# Design review: a nanobody against a HepT-like ribonuclease domain protein

The target was the HepT-like ribonuclease domain-containing protein from Dermacoccus barathri, and its sequence here may represent a single domain.

Target sequence: MSPTGRTPAENVEEARYHVQFVVTYLDEPATQVATNAIAMRLSAALEAISALPVEMRDRVCMGEWMEMWGMRKRIAHGYALTDGRLLRTTAERDVPTLLTRLAAELT

Starting nanobody (VHH): EVKLVESGGGLVQPGGSLRLSCAASGSISSFLLVGWYRQTPGKQRDLVADIVGKRYINYGDSVKGRFTISRDNTKNTVYLQMNSLKPEDTAVYYCYGLSKKRDSYWGQGTQVTVSS

Backbone model:
């Protein structure tokens, strides 16, 4: 039982739910509104992932958890929102694979 | 309800090629992701390849460079072109889709056997 009272599967589903919107926004033209939405969705997804057991979290993140968590901290401090190009480039690199791995945990 | 039906499996020599098809009974453009997993007896299913969203593609490390995933939305079909096949590619290959409404769909599987 995680600190939030959610099971690991519930946190994986929560993360998958937010990440799917990021994929949707990446498939559309880059606007400030879409970029802000990516930031908000990624922050929520990483929060849910942070509540997973360590082994599951590392499997989902392919050993890059600390890098991803660092990005979430930058979003929380507003840094990533002022550098939207970096946020979108990072999301394009990592999020499609993250979605695949989250989906795999639910099967 | 969407059904996924695989075809194109069979016996092939090492170094050969096969093309798998996965026909969907509904629109594959409504899926968040579609792709292929494979499984050998006694092991978990492994990702072979998938298409995420409109254009993002993932490949398993062992097949990258040899396999190509594609889709034809007008035919509601996902393809896996498998080249330079090796004995370790022998497995049951499953088509898989995840809808935007969170429903998961699996095909029945098609056997691929790579042997001399």
């Amino acid at each position: 039982m995680s600190p939030t009272g959610r099971t690991p599967a519930e946190n994986v589903e929560e993360a998958r739910y937010h990440v799917q919107f990021v994929v949707t926004y990446l498939d559309e033209p880059a606007t400030q509104v879409a970029t802000n939405a990516i930031a908000m969705r990624l922050s929520a997804a990483l929060e849910a992932i942070s509540a997973l057991p360590v082994e599951m979290r590392d499997r989902v993140c392919m050993g890059e958890w600390m890098e991803m968590w660092g990005m979430r901290k930058r979003i929380a401090h507003g840094y990533a929102l002022t550098d939207g190009r970096l946020l979108r480039t990072t999301a394009e690199r990592d999020v499609p694979t993250l979605l695949t791995r989250l989906a795999a945990e639910l099967t | 309800e969407v059904k996924l039906v695989e075809s194109g499996g069979g016996l092939v020599q090492p170094g050969g090629s096969l093309r798998l098809s996965c026909a969907a009974s509904g629109s594959i453009s409504s899926f968040l992701l579609v792709g292929w997993y494979r499984q050998t007896p006694g092991k978990q299913r492994d990702l072979v390849a998938d298409i995420v969203g409109k254009r993002y593609i993932n490949y398993g490390d062992s097949v990258k460079g040899r396999f190509t995933i594609s889709r034809d939305n007008t035919k509601n079909t996902v393809y896996l072109q498998m080249n330079s096949l090796k004995p370790e590619d022998t497995a049951v290959y499953y088509c898989y889709g995840l809808s935007k409404k969170r429903d998961s769909y699996w095909g029945q599987g098609t056997q691929v056997t790579v042997s001399s």

The site lay mainly on two helical stretches of the target, from Glu13 to Asp27 and from Glu92 to Ala104, with Thr107 in a loop just beyond. In the starting model, the binder's CDR1 met target Gln20 and Leu99, CDR2 spanned both stretches, and CDR3 reached Glu13, Arg16 and Thr107. Residues are numbered sequentially along each chain, with no antibody numbering scheme.

All structures were computed rather than measured, and every verdict on binding is a prediction drawn from the modelled interface. Each variant was compared with the parent, meaning the best design up to that point.

## 1. L33E

L33E, in CDR1, was predicted to diminish binding greatly. The binder's Leu33 had only grazed target Leu99, Thr100 and Ala103, and with glutamate there the complex could not be placed reliably. A likely reason is that this uncharged patch offered little to compensate a carboxylate for the water it would lose.

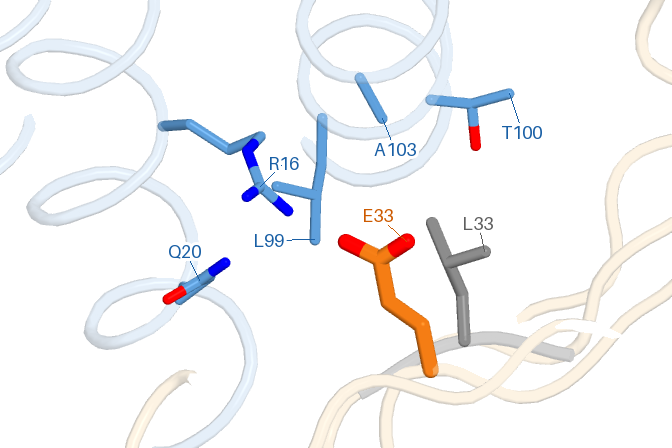
L33E, with the old side chain in gray, the new one in orange, and target Arg16, Gln20, Leu99, Thr100 and Ala103 in blue. The close-ups each come from a single predicted structure, whose polar contacts are dashed; the text follows the consensus of the predictions, so the two can differ.

## 2. L98Y

The CDR3 variant L98Y scored below the parent. Leu98 had made slight contact with target Arg16 and Ala103, whereas the tyrosine lay against Arg16 and hydrogen-bonded to it. These added contacts did not explain the decline, and leucine stayed.

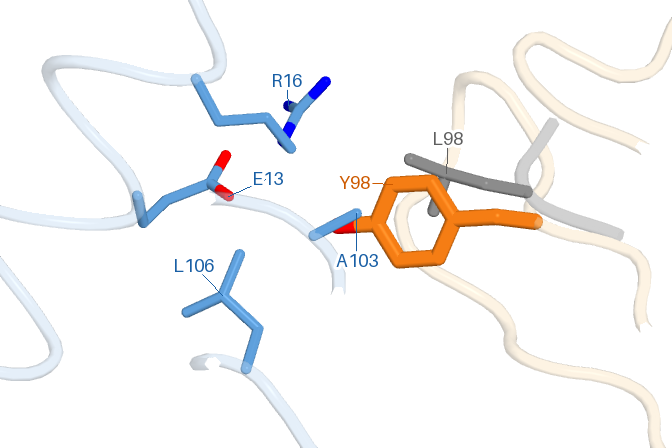
L98Y beside target Glu13, Arg16, Ala103 and Leu106.

## 3. R102Y

R102Y, also in CDR3, came out far behind in the prediction. Arg102 had formed a salt bridge with target Glu13 while resting against the like-charged Arg16, and the tyrosine variant gave no dependable binding arrangement. The lost attraction to Glu13 probably outweighed any relief from separating two positive charges.

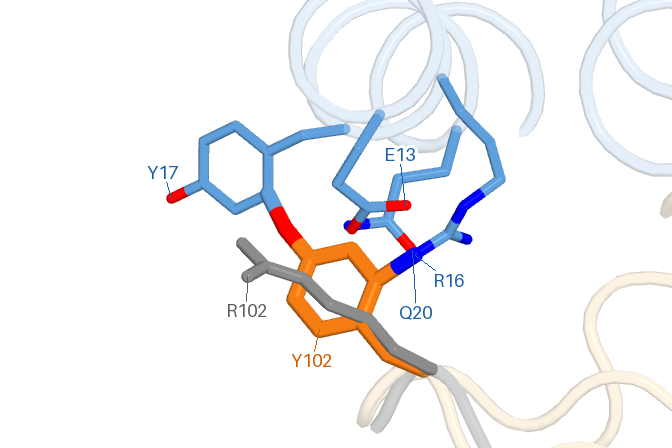
R102Y with target Glu13, Arg16, Tyr17 and Gln20.

## 4. N58A

With N58A in CDR2, the nanobody was a much poorer predicted binder. Asn58 had hydrogen-bonded to target Thr97, Thr100 and the backbone of Pro96, and the model became uncertain of the binder's placement without it. Alanine removed both the polar amide and its bulk, so either loss could have been responsible.

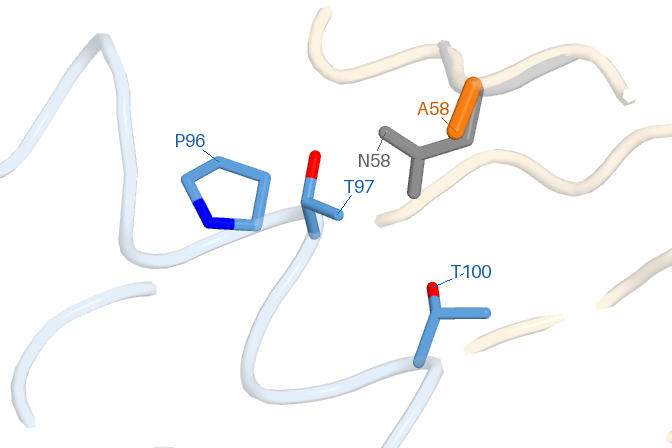
N58A, laid onto the parent's pose, with target Pro96, Thr97 and Thr100.

## 5. Y56F

Y56F, in CDR2, was predicted to boost binding, and this variant became the parent. Tyr56 had rested against target Leu26, Glu92 and Pro96 and formed a hydrogen bond to the Leu26 backbone. Phenylalanine gave up that bond but kept the ring contacts. The ring thus appeared to be the useful part, and the hydroxyl's bond may not have repaid the cost of taking a polar group out of water.

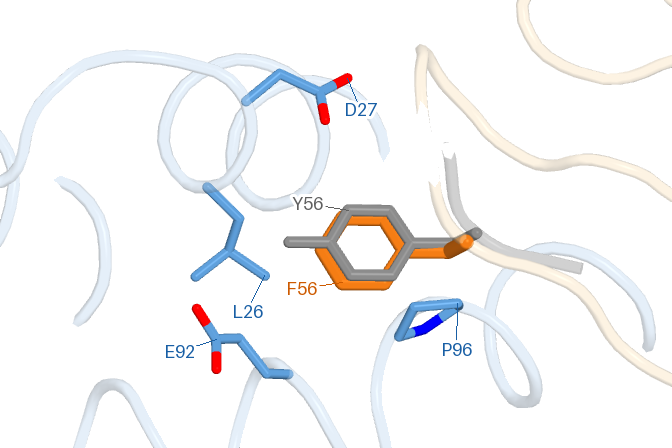
Y56F among target Leu26, Asp27, Glu92 and Pro96.

## 6. R102F

R102F scored far below the new parent. The binder's arginine had been paired with target Glu13, while phenylalanine lay against Arg16, Tyr17 and Gln20 with no salt bridge. The ring found a surface to cover, but this apparently could not substitute for a charge pair in CDR3.

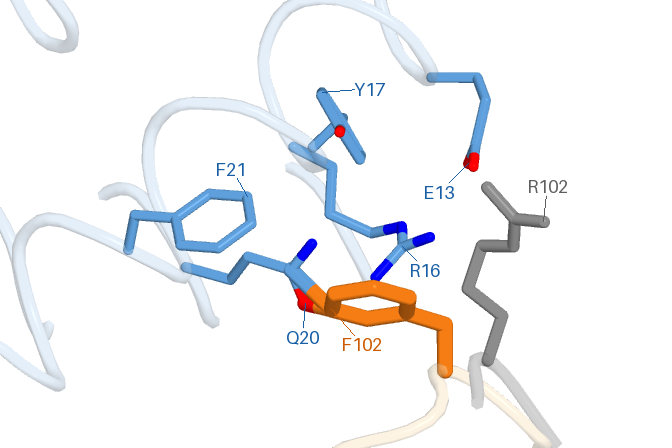
R102F near target Glu13, Arg16, Tyr17, Gln20 and Phe21.

## 7. L32V

The CDR1 replacement L32V came out ahead in the prediction and was carried forward with Y56F. Valine kept leucine's contacts with target Gln20 and Leu99 and added Val23. Elsewhere, binder Leu33 settled against target Leu99, binder Leu98 met target Arg16, and binder Lys100 gained a backbone hydrogen bond to target Gln20. Binder Arg102 lost some close contact with Glu13 and Arg16 but retained its salt bridge. The shorter side chain may have let CDR1 and parts of CDR3 sit more snugly on the helices.

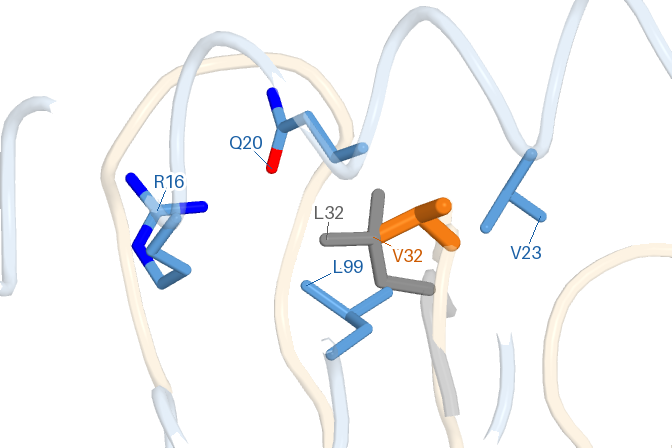
L32V with target Arg16, Gln20, Val23 and Leu99.

## 8. K54P

K54P, in CDR2, made a far poorer predicted binder. Proline still touched target Asp27 but lost the backbone hydrogen bond that Lys54 had made to it. Next door, binder Arg55 lost its bonds to target Glu92 and the Leu26 backbone, and binder Phe56 lost contact with Glu92. Proline has no backbone NH and restricts the shape of a loop, which could explain why the disruption spread.

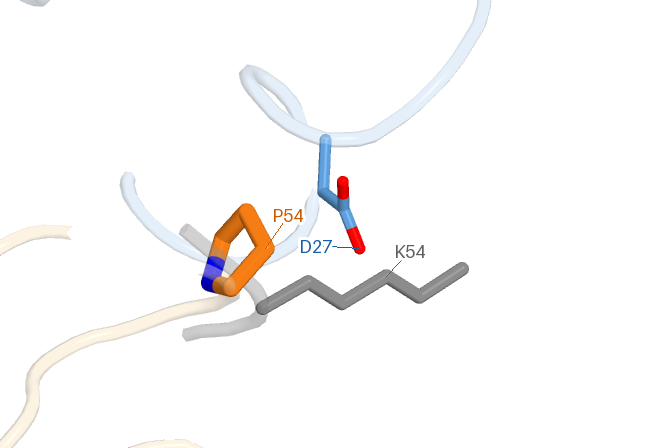
K54P next to target Asp27.

## 9. K100L

The CDR3 variant K100L scored about level with the parent and was not kept. Leucine preserved the backbone hydrogen bond to target Gln20 and added contact with Gln20 and Thr24. Binder Arg102 gained a salt bridge to target Glu14, while binder Lys101 lost its own backbone bond to Gln20. These changes either offset one another or mattered little.

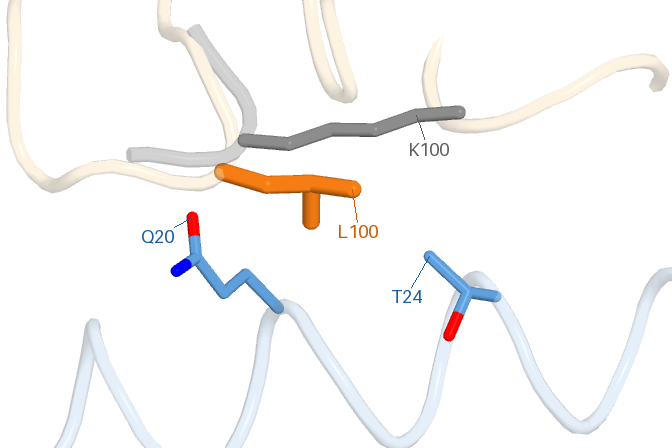
K100L alongside target Gln20 and Thr24.

## 10. S30N

Predicted binding was essentially unchanged by S30N, in CDR1, so serine stayed. Neither side chain held a lasting contact with the target, which fitted the neutral result. A new contact between binder Tyr96 and target Ala103 brought no evident benefit.

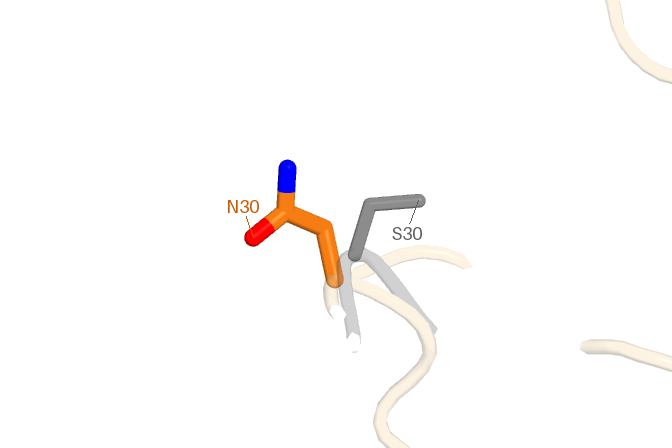
S30N, with no target residue close enough to be drawn.

## 11. R102Y

R102Y, now made on the L32V+Y56F parent, was again predicted to diminish binding sharply. Arg102 had touched target Tyr17 and formed a salt bridge with Glu13. Tyrosine lay against Arg16 and Tyr17 without that bridge, and binder Lys101 lost its backbone bond to target Gln20. The similar results for aromatic replacements on different parents suggested a need for the positive charge, although a poor fit of the rings could also have contributed.

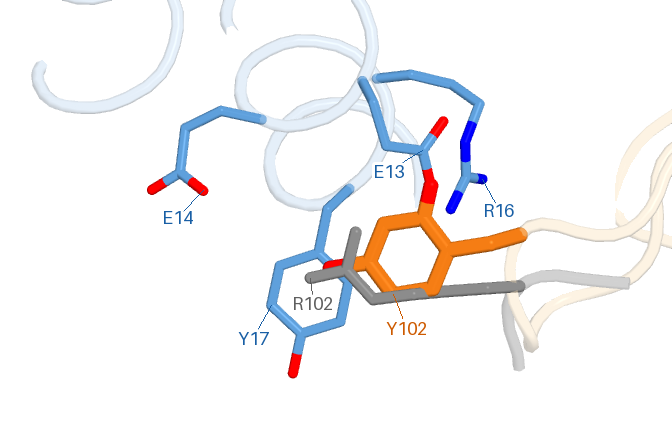
R102Y with target Glu13, Glu14, Arg16 and Tyr17.

## 12. S99D

S99D, in CDR3, came out roughly even with the parent in the prediction and was set aside. Aspartate, like serine, only brushed target Gln20, and binder Lys101 lost its backbone bond to that residue. The added negative charge found no partner on the target.

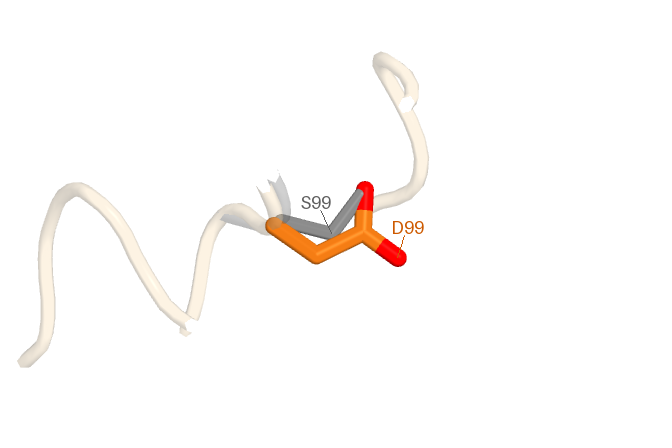
S99D, with no target residue near enough to appear.

## 13. R55G

The CDR2 variant R55G fell far behind in the prediction. Arg55 had formed salt bridges with target Asp27 and Glu92 and a hydrogen bond to the Leu26 backbone, and glycine replaced none of them. The binder shifted on the target, its framework Leu47 leaving target Thr100 and its Lys101 losing the bond to target Gln20. The arginine seemed to anchor this end of the interface, and glycine's flexibility may have added to the loss.

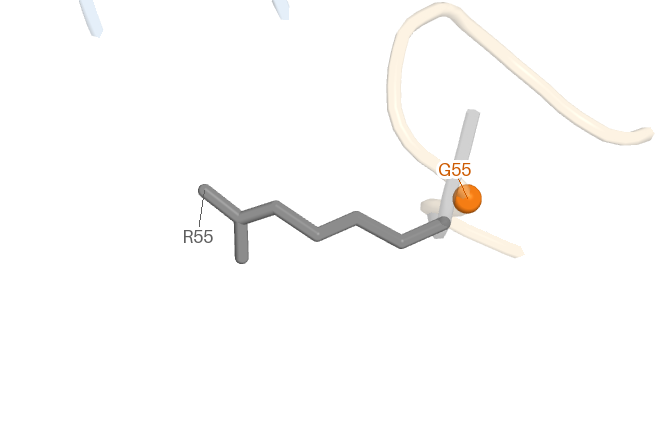
R55G, with the parent laid onto the new pose and no target residue close enough to be drawn.

## 14. N58V

N58V left predicted binding about where it was, and asparagine was retained. Valine traded the hydrogen bonds to target Thr97 and Thr100 for nonpolar contact with Pro96 and Thr100, while binder Lys101 again lost its bond to target Gln20. Set beside the large loss with alanine, albeit on an earlier parent, this suggested that position 58 needed enough side chain to reach the helix, with either polar or nonpolar contact sufficing.

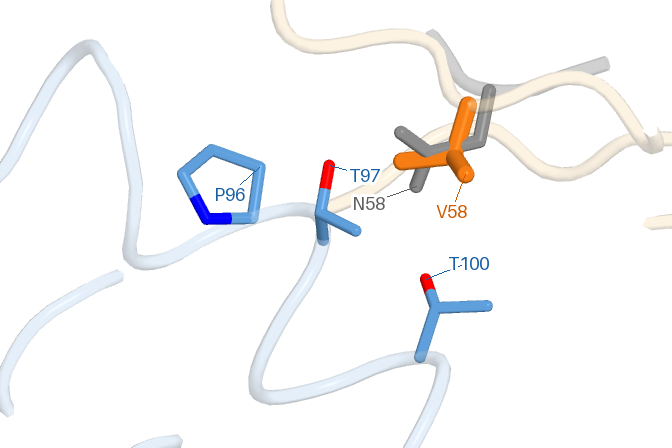
N58V facing target Pro96, Thr97 and Thr100.

## 15. S104D

S104D, in CDR3, gave a better predicted binder and became the parent. Ser104 had no stable contact with the target, but aspartate formed a salt bridge with target Arg16. Binder Arg102 also gained a salt bridge to target Glu14 and a backbone hydrogen bond to Arg16, although binder Lys101 lost its bond to target Gln20. Unlike the aspartate tried at position 99, this one had an opposite charge within reach. It may also have eased the repulsion between target Arg16 and binder Arg102.

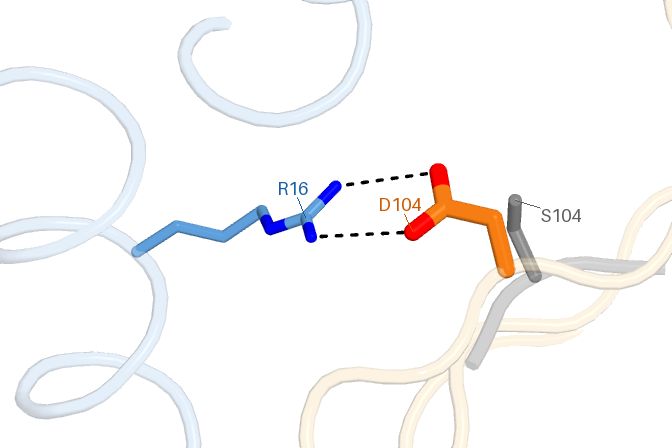
S104D beside target Arg16.

## 16. L33Y

L33Y scored below the parent and was dropped. Tyrosine kept leucine's contact with target Leu99 and extended to Ala103. Binder Val52 also gained contact with Leu99, and binder Ser99 a backbone bond to target Gln20. In exchange, the binder's Val32, Leu47 and Asn58 lost their links to target Leu99, Thr100 and Thr97, respectively. The larger ring probably fitted only by displacing other parts of the interface.

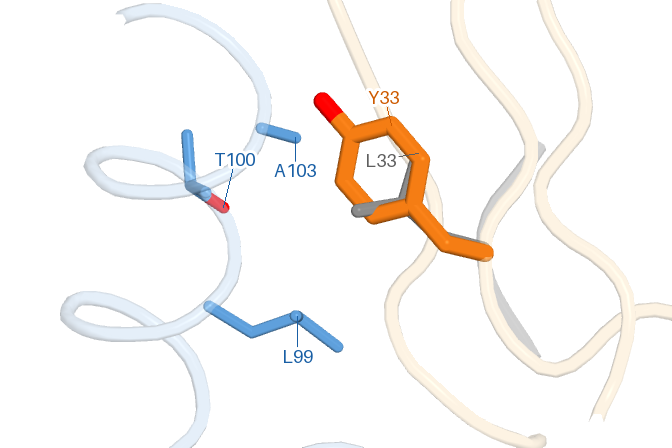
L33Y with target Leu99, Thr100 and Ala103.

## 17. R55T

R55T was predicted to diminish binding by a wide margin, so arginine stayed. Threonine made no lasting contact where Arg55 had engaged target Leu26, Asp27 and Glu92, and binder Leu47 again came away from target Thr100. Because threonine lacks glycine's unusual flexibility, the shared result pointed to the loss of arginine's reach and charge.

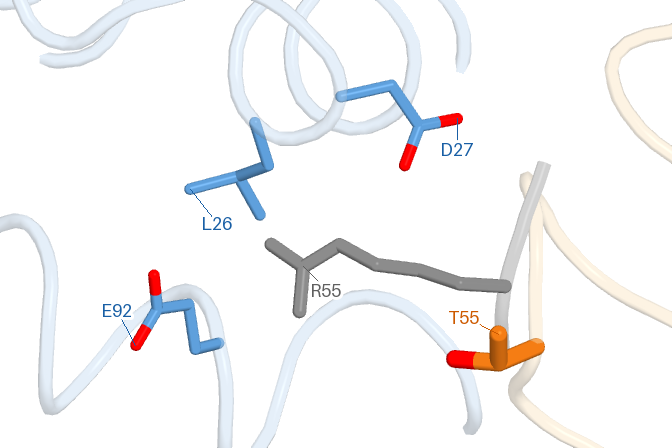
R55T near target Leu26, Asp27 and Glu92.

## The final design and what the target favored

The best design was L32V+Y56F+S104D. It came out far ahead of the starting nanobody in the prediction, and its interface was modelled with confidence.

Final sequence: EVKLVESGGGLVQPGGSLRLSCAASGSISSFVLVGWYRQTPGKQRDLVADIVGKRFINYGDSVKGRFTISRDNTKNTVYLQMNSLKPEDTAVYYCYGLSKKRDDYWGQGTQVTVSS

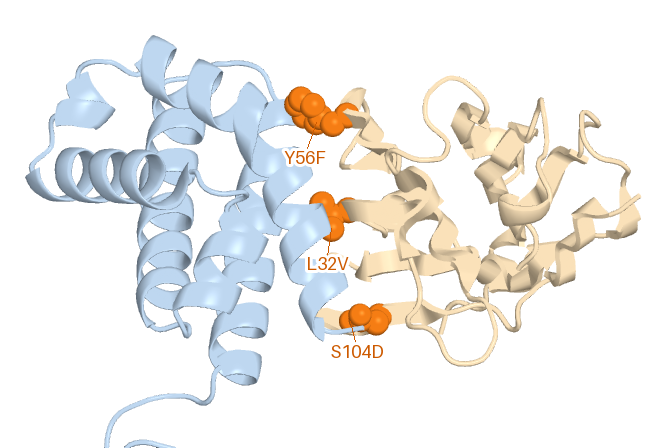
The whole final complex, with the target in pale blue, the binder in pale orange and the side chains of L32V+Y56F+S104D as orange spheres.

The predictions favored complementary charges at both ends of the site. At one end, binder Arg55 bridged target Asp27 and Glu92, beside a backbone hydrogen bond from binder Lys54. At the other, binder Asp104 paired with target Arg16, and binder Arg102 with a target glutamate, initially Glu13 and finally Glu14.

Between these anchors, they favored hydrophobic side chains of fitting size: valine at binder position 32 and leucine at 33 against target Leu99, and phenylalanine at 56 against target Leu26 and Pro96. Position 58 accepted asparagine or valine. The binder's Leu47, Asp50, Val52, Tyr96 and Trp106 also contacted the target but were never varied, while the replacements tried at 30, 99 and 100 made little difference.

The predictions disfavored short, uncharged side chains at binder position 55, aromatic rings at 102, proline at 54, alanine at 58, glutamate or tyrosine at 33, and tyrosine at 98. New contacts alone were an unreliable guide to predicted binding, so a replacement is best judged together with what its neighbours gain or lose.